A strand phenylalanine, flanked by helices and a short loop, marks the site on the Nosematidae thioltransferase against which this antibody Fv is modelled. The structures and binding outcomes described here come from computational prediction, and none has been measured.

Target sequence: MCFKLNLKTKVQKNIMSKLQELINQKTTFILTMDKCSDTVKGLEILNNHKVDYISIKKEENPELVEDIIREYNFKYYPTIFINGEFIGGDKELNLYLNNK

Starting design: VH: EVQLLESGGGLVQPGGSLRLSCAASGFTFSSYAMSWVRQAPGKGLEWVSSIGAKNIGTYYADSVKGRFTISRDNSKNTLYLQMNSLRAEDTAVYYCARAKVPGIRVNHDFDVWGQGTTVTVSS VL: QAVLTQPASLSASPGASASLTCTLRSGYDVDDYFIYWYQQKPGSPPQYLLRYYTDSIKQQGSGVPSRFSGSKDASANAGILLISGLQSEDEADYYCMIDDEYDAVFGGGTKLTVL

Computed backbone of the complex, before any changes:
Amino acid sequence: MCFKLNLKTKVQKNIMSKLQELINQKTTFILTMDKCSDTVKGLEILNNHKVDYISIKKEENPELVEDIIREYNFKYYPTIFINGEFIGGDKELNLYLNNK
Amino acid sequence: EVQLLESGGGLVQPGGSLRLSCAASGFTFSSYAMSWVRQAPGKGLEWVSSIGAKNIGTYYADSVKGRFTISRDNSKNTLYLQMNSLRAEDTAVYYCARAKVPGIRVNHDFDVWGQGTTVTVSS
Amino acid sequence: QAVLTQPASLSASPGASASLTCTLRSGYDVDDYFIYWYQQKPGSPPQYLLRYYTDSIKQQGSGVPSRFSGSKDASANAGILLISGLQSEDEADYYCMIDDEYDAVFGGGTKLTVL
């Protein structure tokens, strides 16, 4: 029984933050801000290099935003991760992809 | 344990050159931004230069632009500062420092400092 | 105009509290920055104490006693390092720092004397 097994086994539920899930899954994502020209530049760089990515809006993800500021001291948009690695903004993305 | 050890300081005449080294151990060196911070005798701390992880991005204080070059050799776990056209005002203890958070973006949350190496620029 | 201004010196008695200020120049909003604090004793490199952004986003350095704490005074546009229960070993120079895009910017430092 699901109730009996859950209650008797004392299984610890590991609740990971969305940021930790994205990092552990080695996700490539861009955290975007509405009405941000640098976000547009970041998206253009990713598209021109044919990088597969997930777009996530900062306005819909306040806890993810807070975790990124806490962990990376980075309050700027776009915020870009590639394969779970923190890259930075569009400037760092351009440097990273052109130094491959 | 995480350690940073500077070397290469010394006495040099104005207009001369020195190359500082910072040997790193106890962490994955290539994953961290690294920086040089200096302190003139009896004065405060002054940021000099930073280099991003994996050699991506170099940045300099205005006071040293064009004269100093930061570099790193990730195969030797060593940070460098090439100092050219030295001036009396470059006299200081030079510290290397590691940013706490790994990543490509340069950041300056320095959590580990070396013991420093002294540069004296005097006639 | 310096970006960060700290008083040059401060004296306080053992067991008292010291409040060290780090004031940002006009054009900078203290609410937008982590305020980093470093301690330096004579003949030694600086040591990281703590950083403060908000009450929910802050970090104490490893081994740094809880009597060291950070805060901000938005009306003064300043970061604050509070040292409570002062001990003689707290006598040191204290530097604040902010990360201004790609530059690190230090304050001029405060010499704390414990009398």

Antibody residues carry the prefix H: (heavy) or L: (light) and are numbered sequentially along each chain; target residues have no prefix. At the outset, CDR-H3 lies against Phe86 and Ile87 of the strand, CDR-H2 and CDR-L3 meet the helix bearing Glu92, and CDR-L1 and CDR-L2 cover the stretch from Glu66 to Lys75. Each mutant is made from, and compared with, the best design so far, called the working design.

H:V101T replaces a CDR-H3 valine that rests against Tyr72. The mutant ranks worse. Threonine keeps that contact, and L:Asp99 gains a hydrogen bond to Asn73, but the backbone bond between H:Arg105 and Ile87 disappears. A hydroxyl may suit the aromatic ring less well than the methyl it replaces.

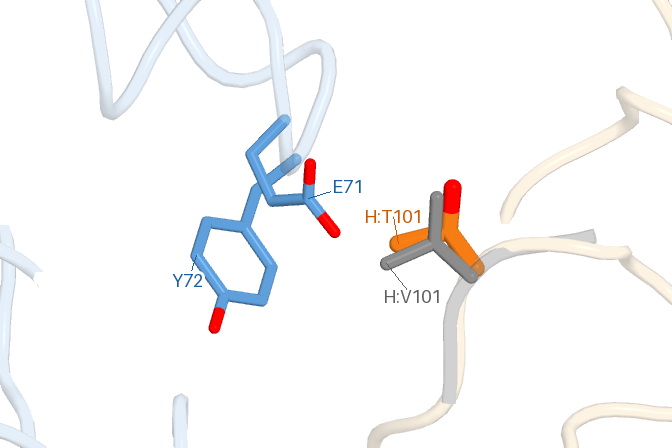
H:V101T near Glu71 and Tyr72, with the old side chain gray, the new one orange and target residues blue. In every panel, a dashed line is a polar contact in that particular model; the description keeps to bonds found in a majority of the models.

H:V101T + H:N107S pairs the same substitution beside Tyr72 with one at a CDR-H3 asparagine that has no stable target contact. Predicted affinity falls. Serine makes no lasting contact either, and the L:Asp99 bond appears again. The Ile87 backbone bond survives this time, so threonine's polarity is the likelier common cause.

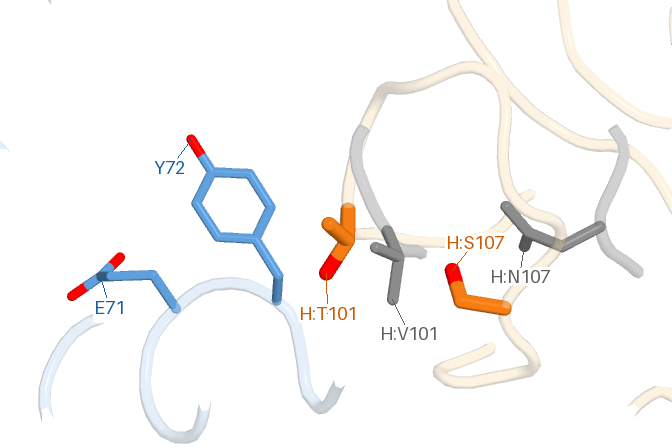
H:V101T + H:N107S with Glu71 and Tyr72.

H:Y59I + L:F34Y alters a CDR-H2 tyrosine that grazes Glu92 and Leu95 and a CDR-L1 phenylalanine lying against Ile69 and Asn73. The pair is computed to be unfavorable. L:Tyr34 retains the packing and adds a hydrogen bond to the Arg70 backbone, while H:Ile59 has no steady partner and L:Tyr102 leaves Lys91. The losses along that helix may outweigh the new bond.

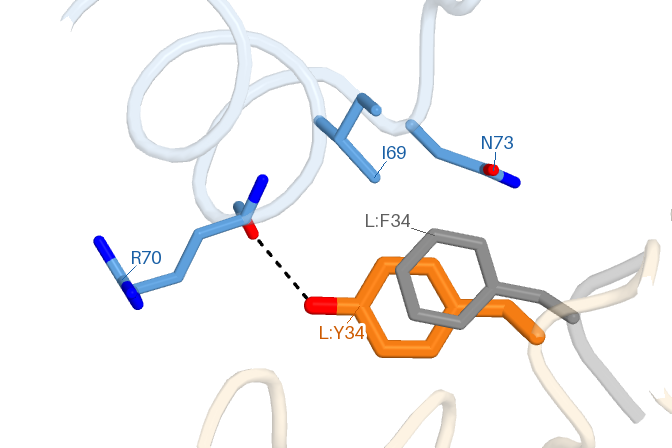
L:F34Y with Ile69, Arg70 and Asn73.

L:Y36N shortens a CDR-L1 residue that hydrogen-bonds to Asn73. Computed binding is essentially unchanged, and the substitution is not kept. The asparagine fails to engage the target, which suggests that the tyrosine's bond contributes little.

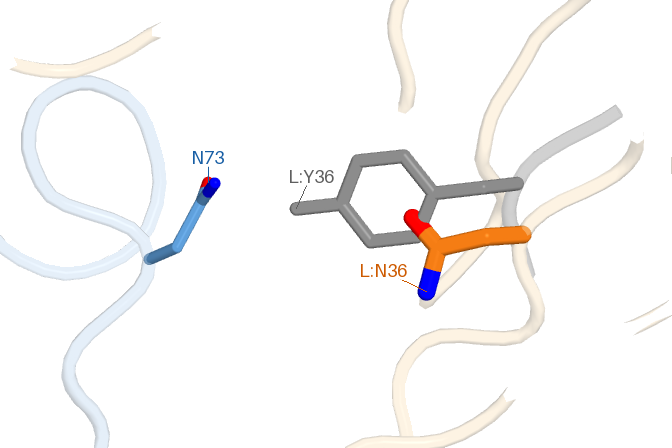
L:Y36N with Asn73.

H:I104P + L:Y102D replaces a CDR-H3 isoleucine nestled among Ile87, Glu92 and Tyr96, and a CDR-L3 tyrosine that lies along Lys91 and Glu92 and hydrogen-bonds to the latter. Predicted affinity falls sharply. Proline contacts only Ile87, and aspartate forms a salt bridge with Lys91 but brings negative charge close to Glu92. The H:Lys54 salt bridge to Glu85 and the H:Arg105 backbone bond are also lost. Reduced packing and repulsion may both contribute.

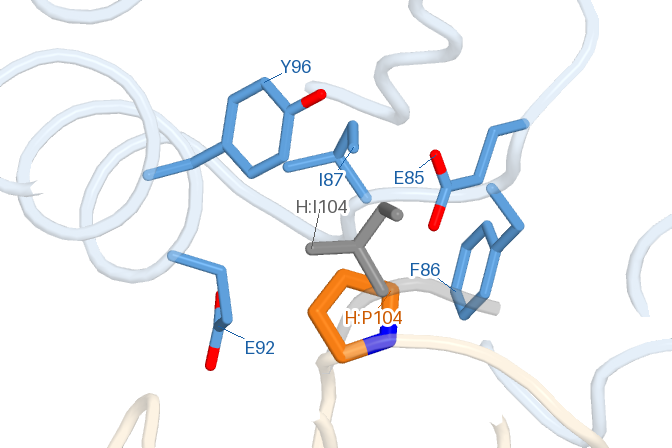
H:I104P with Glu85, Phe86, Ile87, Glu92 and Tyr96.

H:I104Y + L:E101I enlarges the same isoleucine and replaces a CDR-L3 glutamate that brushes Tyr76. This mutant is predicted to weaken binding. H:Tyr104 hydrogen-bonds to Glu85, pairs with the Phe86 backbone and still meets Ile87 and Tyr96, but leaves Glu92. L:Ile101 remains peripheral. H:Lys54 loses its bridge to Glu85, so the tyrosine may be displacing a better partner for that carboxylate.

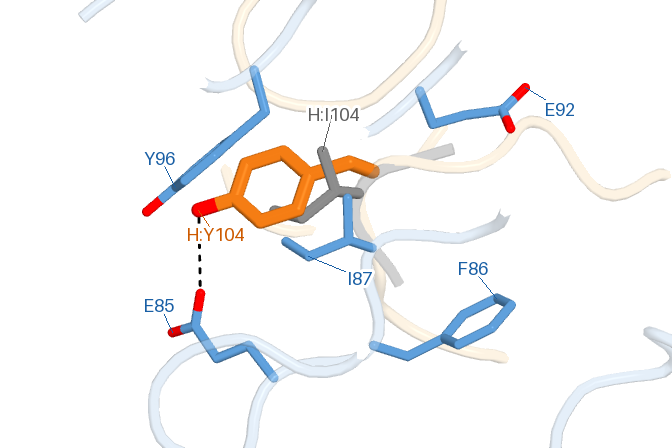
H:I104Y with Glu85, Phe86, Ile87, Glu92 and Tyr96.

H:P102R + H:R105P exchanges residue types within CDR-H3. The proline has no consistent contact, whereas the arginine lies against Phe74, Phe86 and Glu92 and bonds backbone to backbone with Ile87. Computed binding goes down. H:Arg102 only skims Tyr72 and Phe86, and H:Pro105 extends the packing to Ile87 and Gly88 but lacks the backbone bond. Proline has no amide hydrogen to donate, which plausibly makes it a poor partner for a strand.

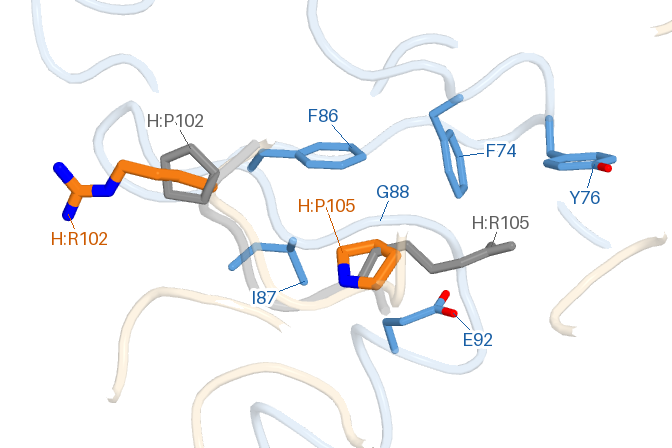
H:P102R + H:R105P with Phe74, Tyr76, Phe86, Ile87, Gly88 and Glu92.

L:D32K + L:S56P changes a CDR-L1 aspartate whose backbone bonds to Lys75, and a CDR-L2 serine that hydrogen-bonds to Glu66 and, through its backbone, to Arg70. Predicted affinity rises, and this becomes the working design. Both backbone bonds persist and the Glu66 bond is lost, so the contacts do not explain the gain. Proline may stiffen the loop in a useful shape, although neither substitution is tested alone.

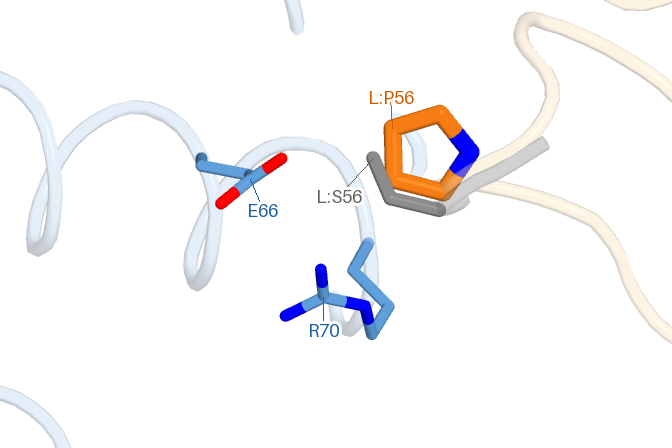
L:S56P with Glu66 and Arg70.

L:Y33D + L:Y36T replaces two CDR-L1 tyrosines, the first without a stable contact and the second bonded to Asn73. The mutant ranks about level and is set aside. L:Asp33 just reaches Lys75, L:Thr36 gives up Asn73, and L:Gln59 gains a hydrogen bond to the Arg70 backbone. Again the L:Tyr36 bond appears dispensable.

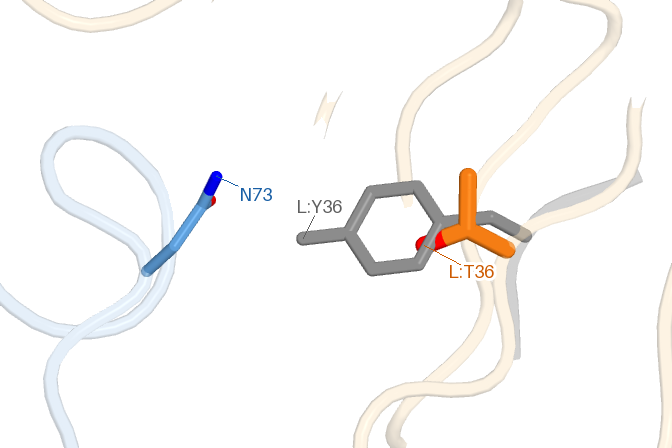
L:Y36T with Asn73.

H:G57D + L:Y102K puts charges in place of a CDR-H2 glycine at the edge of Leu95 and the tyrosine that packs against and bonds to Glu92. The pair is computed to be strongly unfavorable. H:Asp57 sits near the like charge of Glu92, and L:Lys102, despite its complementary charge, finds no steady partner. Also lost are the Glu85 salt bridge, the contact of H:Ile56 with Tyr96, and a backbone bond that H:Ile104 makes with Phe86 in the working design. Repulsion and the missing ring probably unsettle this side of the interface.

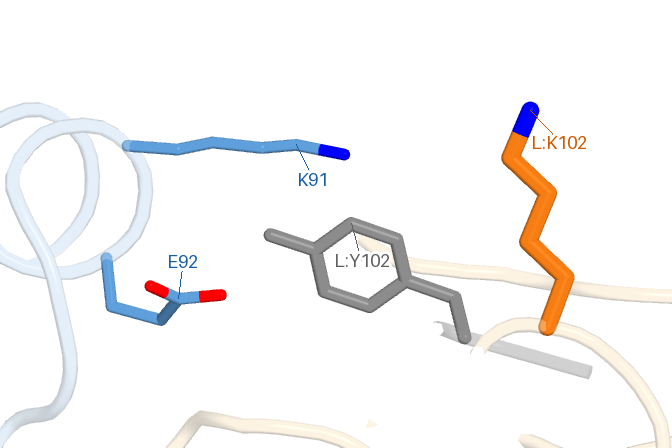
L:Y102K with Lys91 and Glu92.

H:P102I + L:Y33H replaces the CDR-H3 proline, now in glancing contact with Tyr72 and Phe86, and a CDR-L1 tyrosine with no regular partner. The mutant ranks far worse. It cannot be placed reliably on the target, so no contacts are available to explain the result.

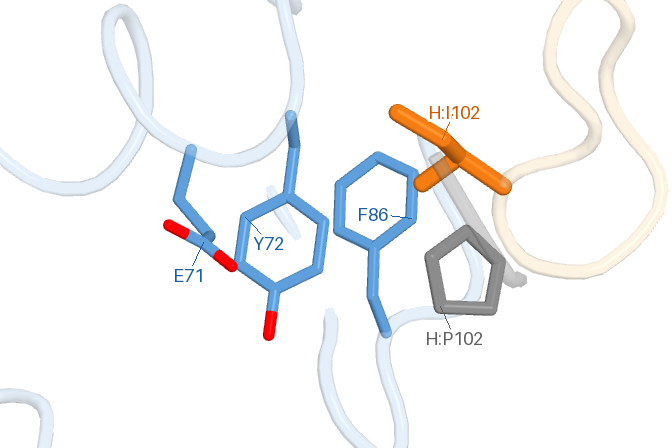
H:P102I with Glu71, Tyr72 and Phe86.

L:I57A trims a CDR-L2 isoleucine that leans on Glu66, Ile69 and Arg70. The substitution is predicted to strengthen binding and joins the working design. Alanine still meets Ile69 and Arg70, the adjacent L:Pro56 now settles against Glu66, and L:Tyr36 releases Asn73. The smaller side chain may let the loop fit the helix more closely.

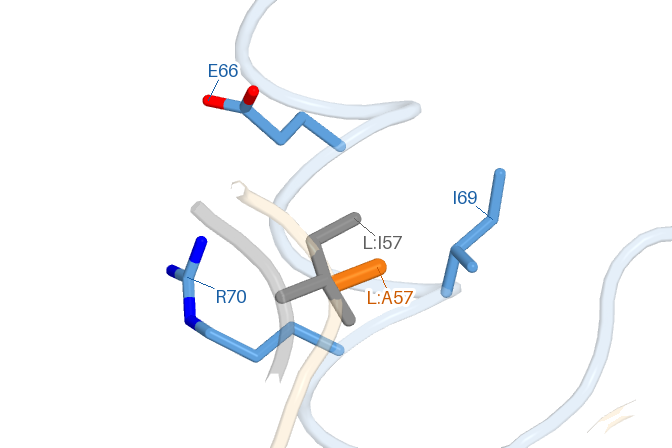
L:I57A with Glu66, Ile69 and Arg70.

H:R105N + L:Y102H alters neighbors of Glu92: the arginine, which now adds a salt bridge with it to its earlier contacts, and the tyrosine that lies against it and bonds to it. Computed binding goes down steeply. Asparagine preserves the Phe74, Phe86 and Ile87 interactions, and histidine still hydrogen-bonds to Glu92, but neither packs against the glutamate and the salt bridge is gone. Hydrogen bonding alone seems a poor replacement for covering Glu92 and balancing its charge.

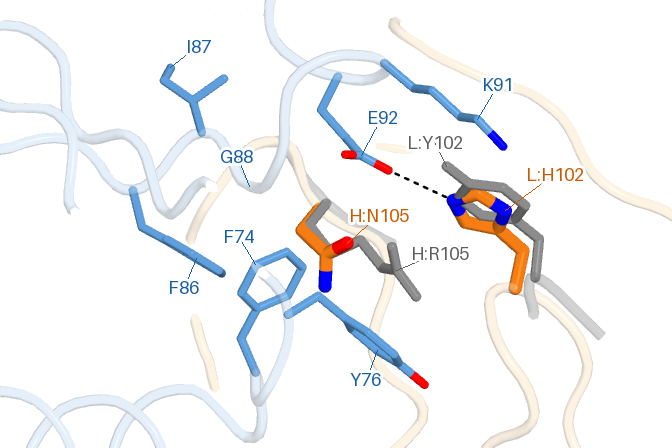
H:R105N + L:Y102H with Phe74, Tyr76, Phe86, Ile87, Gly88, Lys91 and Glu92.

H:R105W + L:A57Q replaces that salt-bridging arginine and the alanine beside Ile69 and Arg70. Predicted affinity falls by a wide margin. Glutamine keeps the alanine's contacts. Tryptophan retains the packing and backbone bond but cannot form the salt bridge, and it also presses on Asn73. That residue regains L:Tyr36 but loses hydrogen bonds with H:Asp109 and L:Arg51, while H:Asn107 lets go of the Tyr72 backbone. Lost charge and crowding are plausible causes, though the larger residue at L:57 may share the cost.

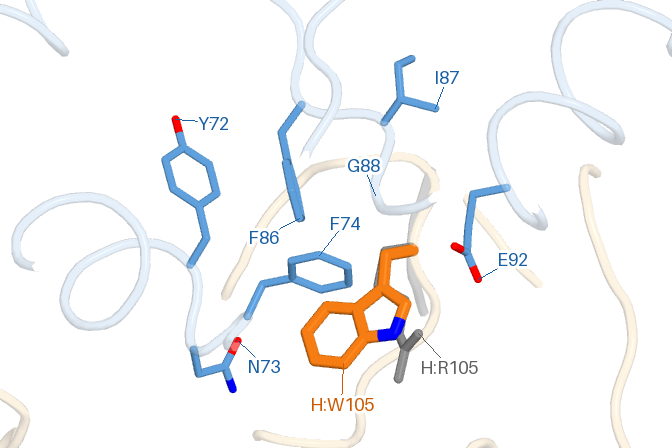
H:R105W with Tyr72, Asn73, Phe74, Phe86, Ile87, Gly88 and Glu92.

H:S30R + H:P102R replaces a CDR-H1 serine lacking stable contacts and the proline that skims Tyr72 and Phe86. The pair is computed to be favorable and is carried forward. Neither arginine engages the target more than its predecessor, so their contacts offer no explanation. Longer-range attraction to the site's glutamates is one possibility. The result also hints that H:R105P was the liability when H:P102R appeared earlier.

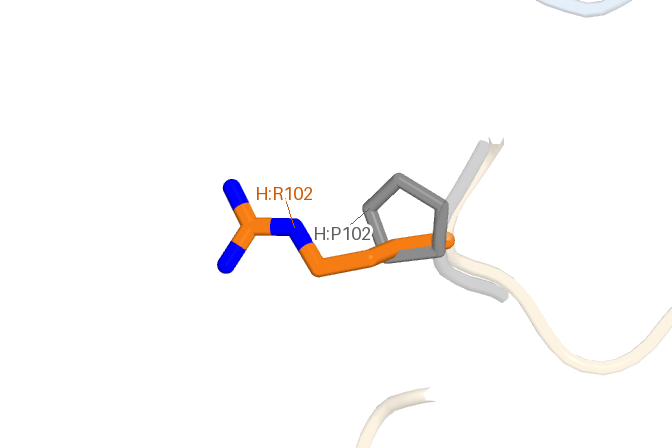
H:P102R, with no target residue near enough to be drawn.

The best design overall carries H:S30R + H:P102R + L:D32K + L:S56P + L:I57A. It ranks far better than the starting design, and its interface is predicted with confidence.

Final design: VH: EVQLLESGGGLVQPGGSLRLSCAASGFTFRSYAMSWVRQAPGKGLEWVSSIGAKNIGTYYADSVKGRFTISRDNSKNTLYLQMNSLRAEDTAVYYCARAKVRGIRVNHDFDVWGQGTTVTVSS VL: QAVLTQPASLSASPGASASLTCTLRSGYDVDKYFIYWYQQKPGSPPQYLLRYYTDPAKQQGSGVPSRFSGSKDASANAGILLISGLQSEDEADYYCMIDDEYDAVFGGGTKLTVL

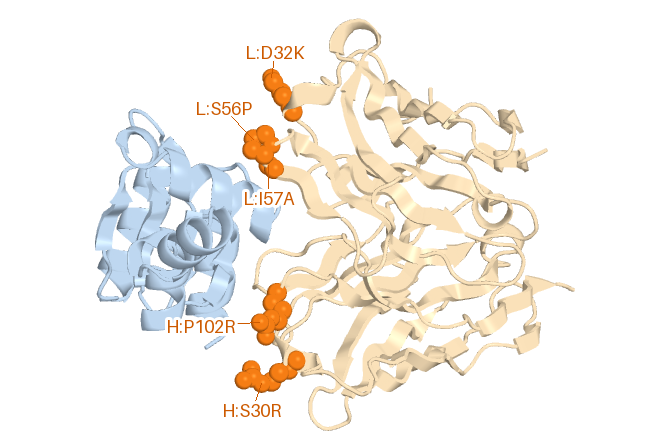
The final complex, with the target pale blue, the binder pale orange and the substituted side chains as orange spheres.

The predictions favor a binder whose CDR-H3 backbone pairs with Phe86 and Ile87 while its side chains surround Glu92: an aliphatic isoleucine at H:104, arginine at H:105 for both packing and charge, and tyrosine at L:102 for its ring and hydroxyl. These preferences are inferred from paired substitutions. Nearby, the favored models keep a lysine at H:54 for Glu85 and nonpolar residues at H:56 for Leu95 and Tyr96 and at H:101 for Tyr72. Against Glu66, Ile69 and Arg70, they favor a small residue at L:57 next to proline at L:56. Asn73 takes polar partners at H:107, H:109 and L:51, whereas L:36 tolerates smaller polar residues. The predictions argue against acidic groups near Glu92, threonine at H:101, proline or bulky aromatics at H:104 and H:105, and removal of the positive charge at H:105.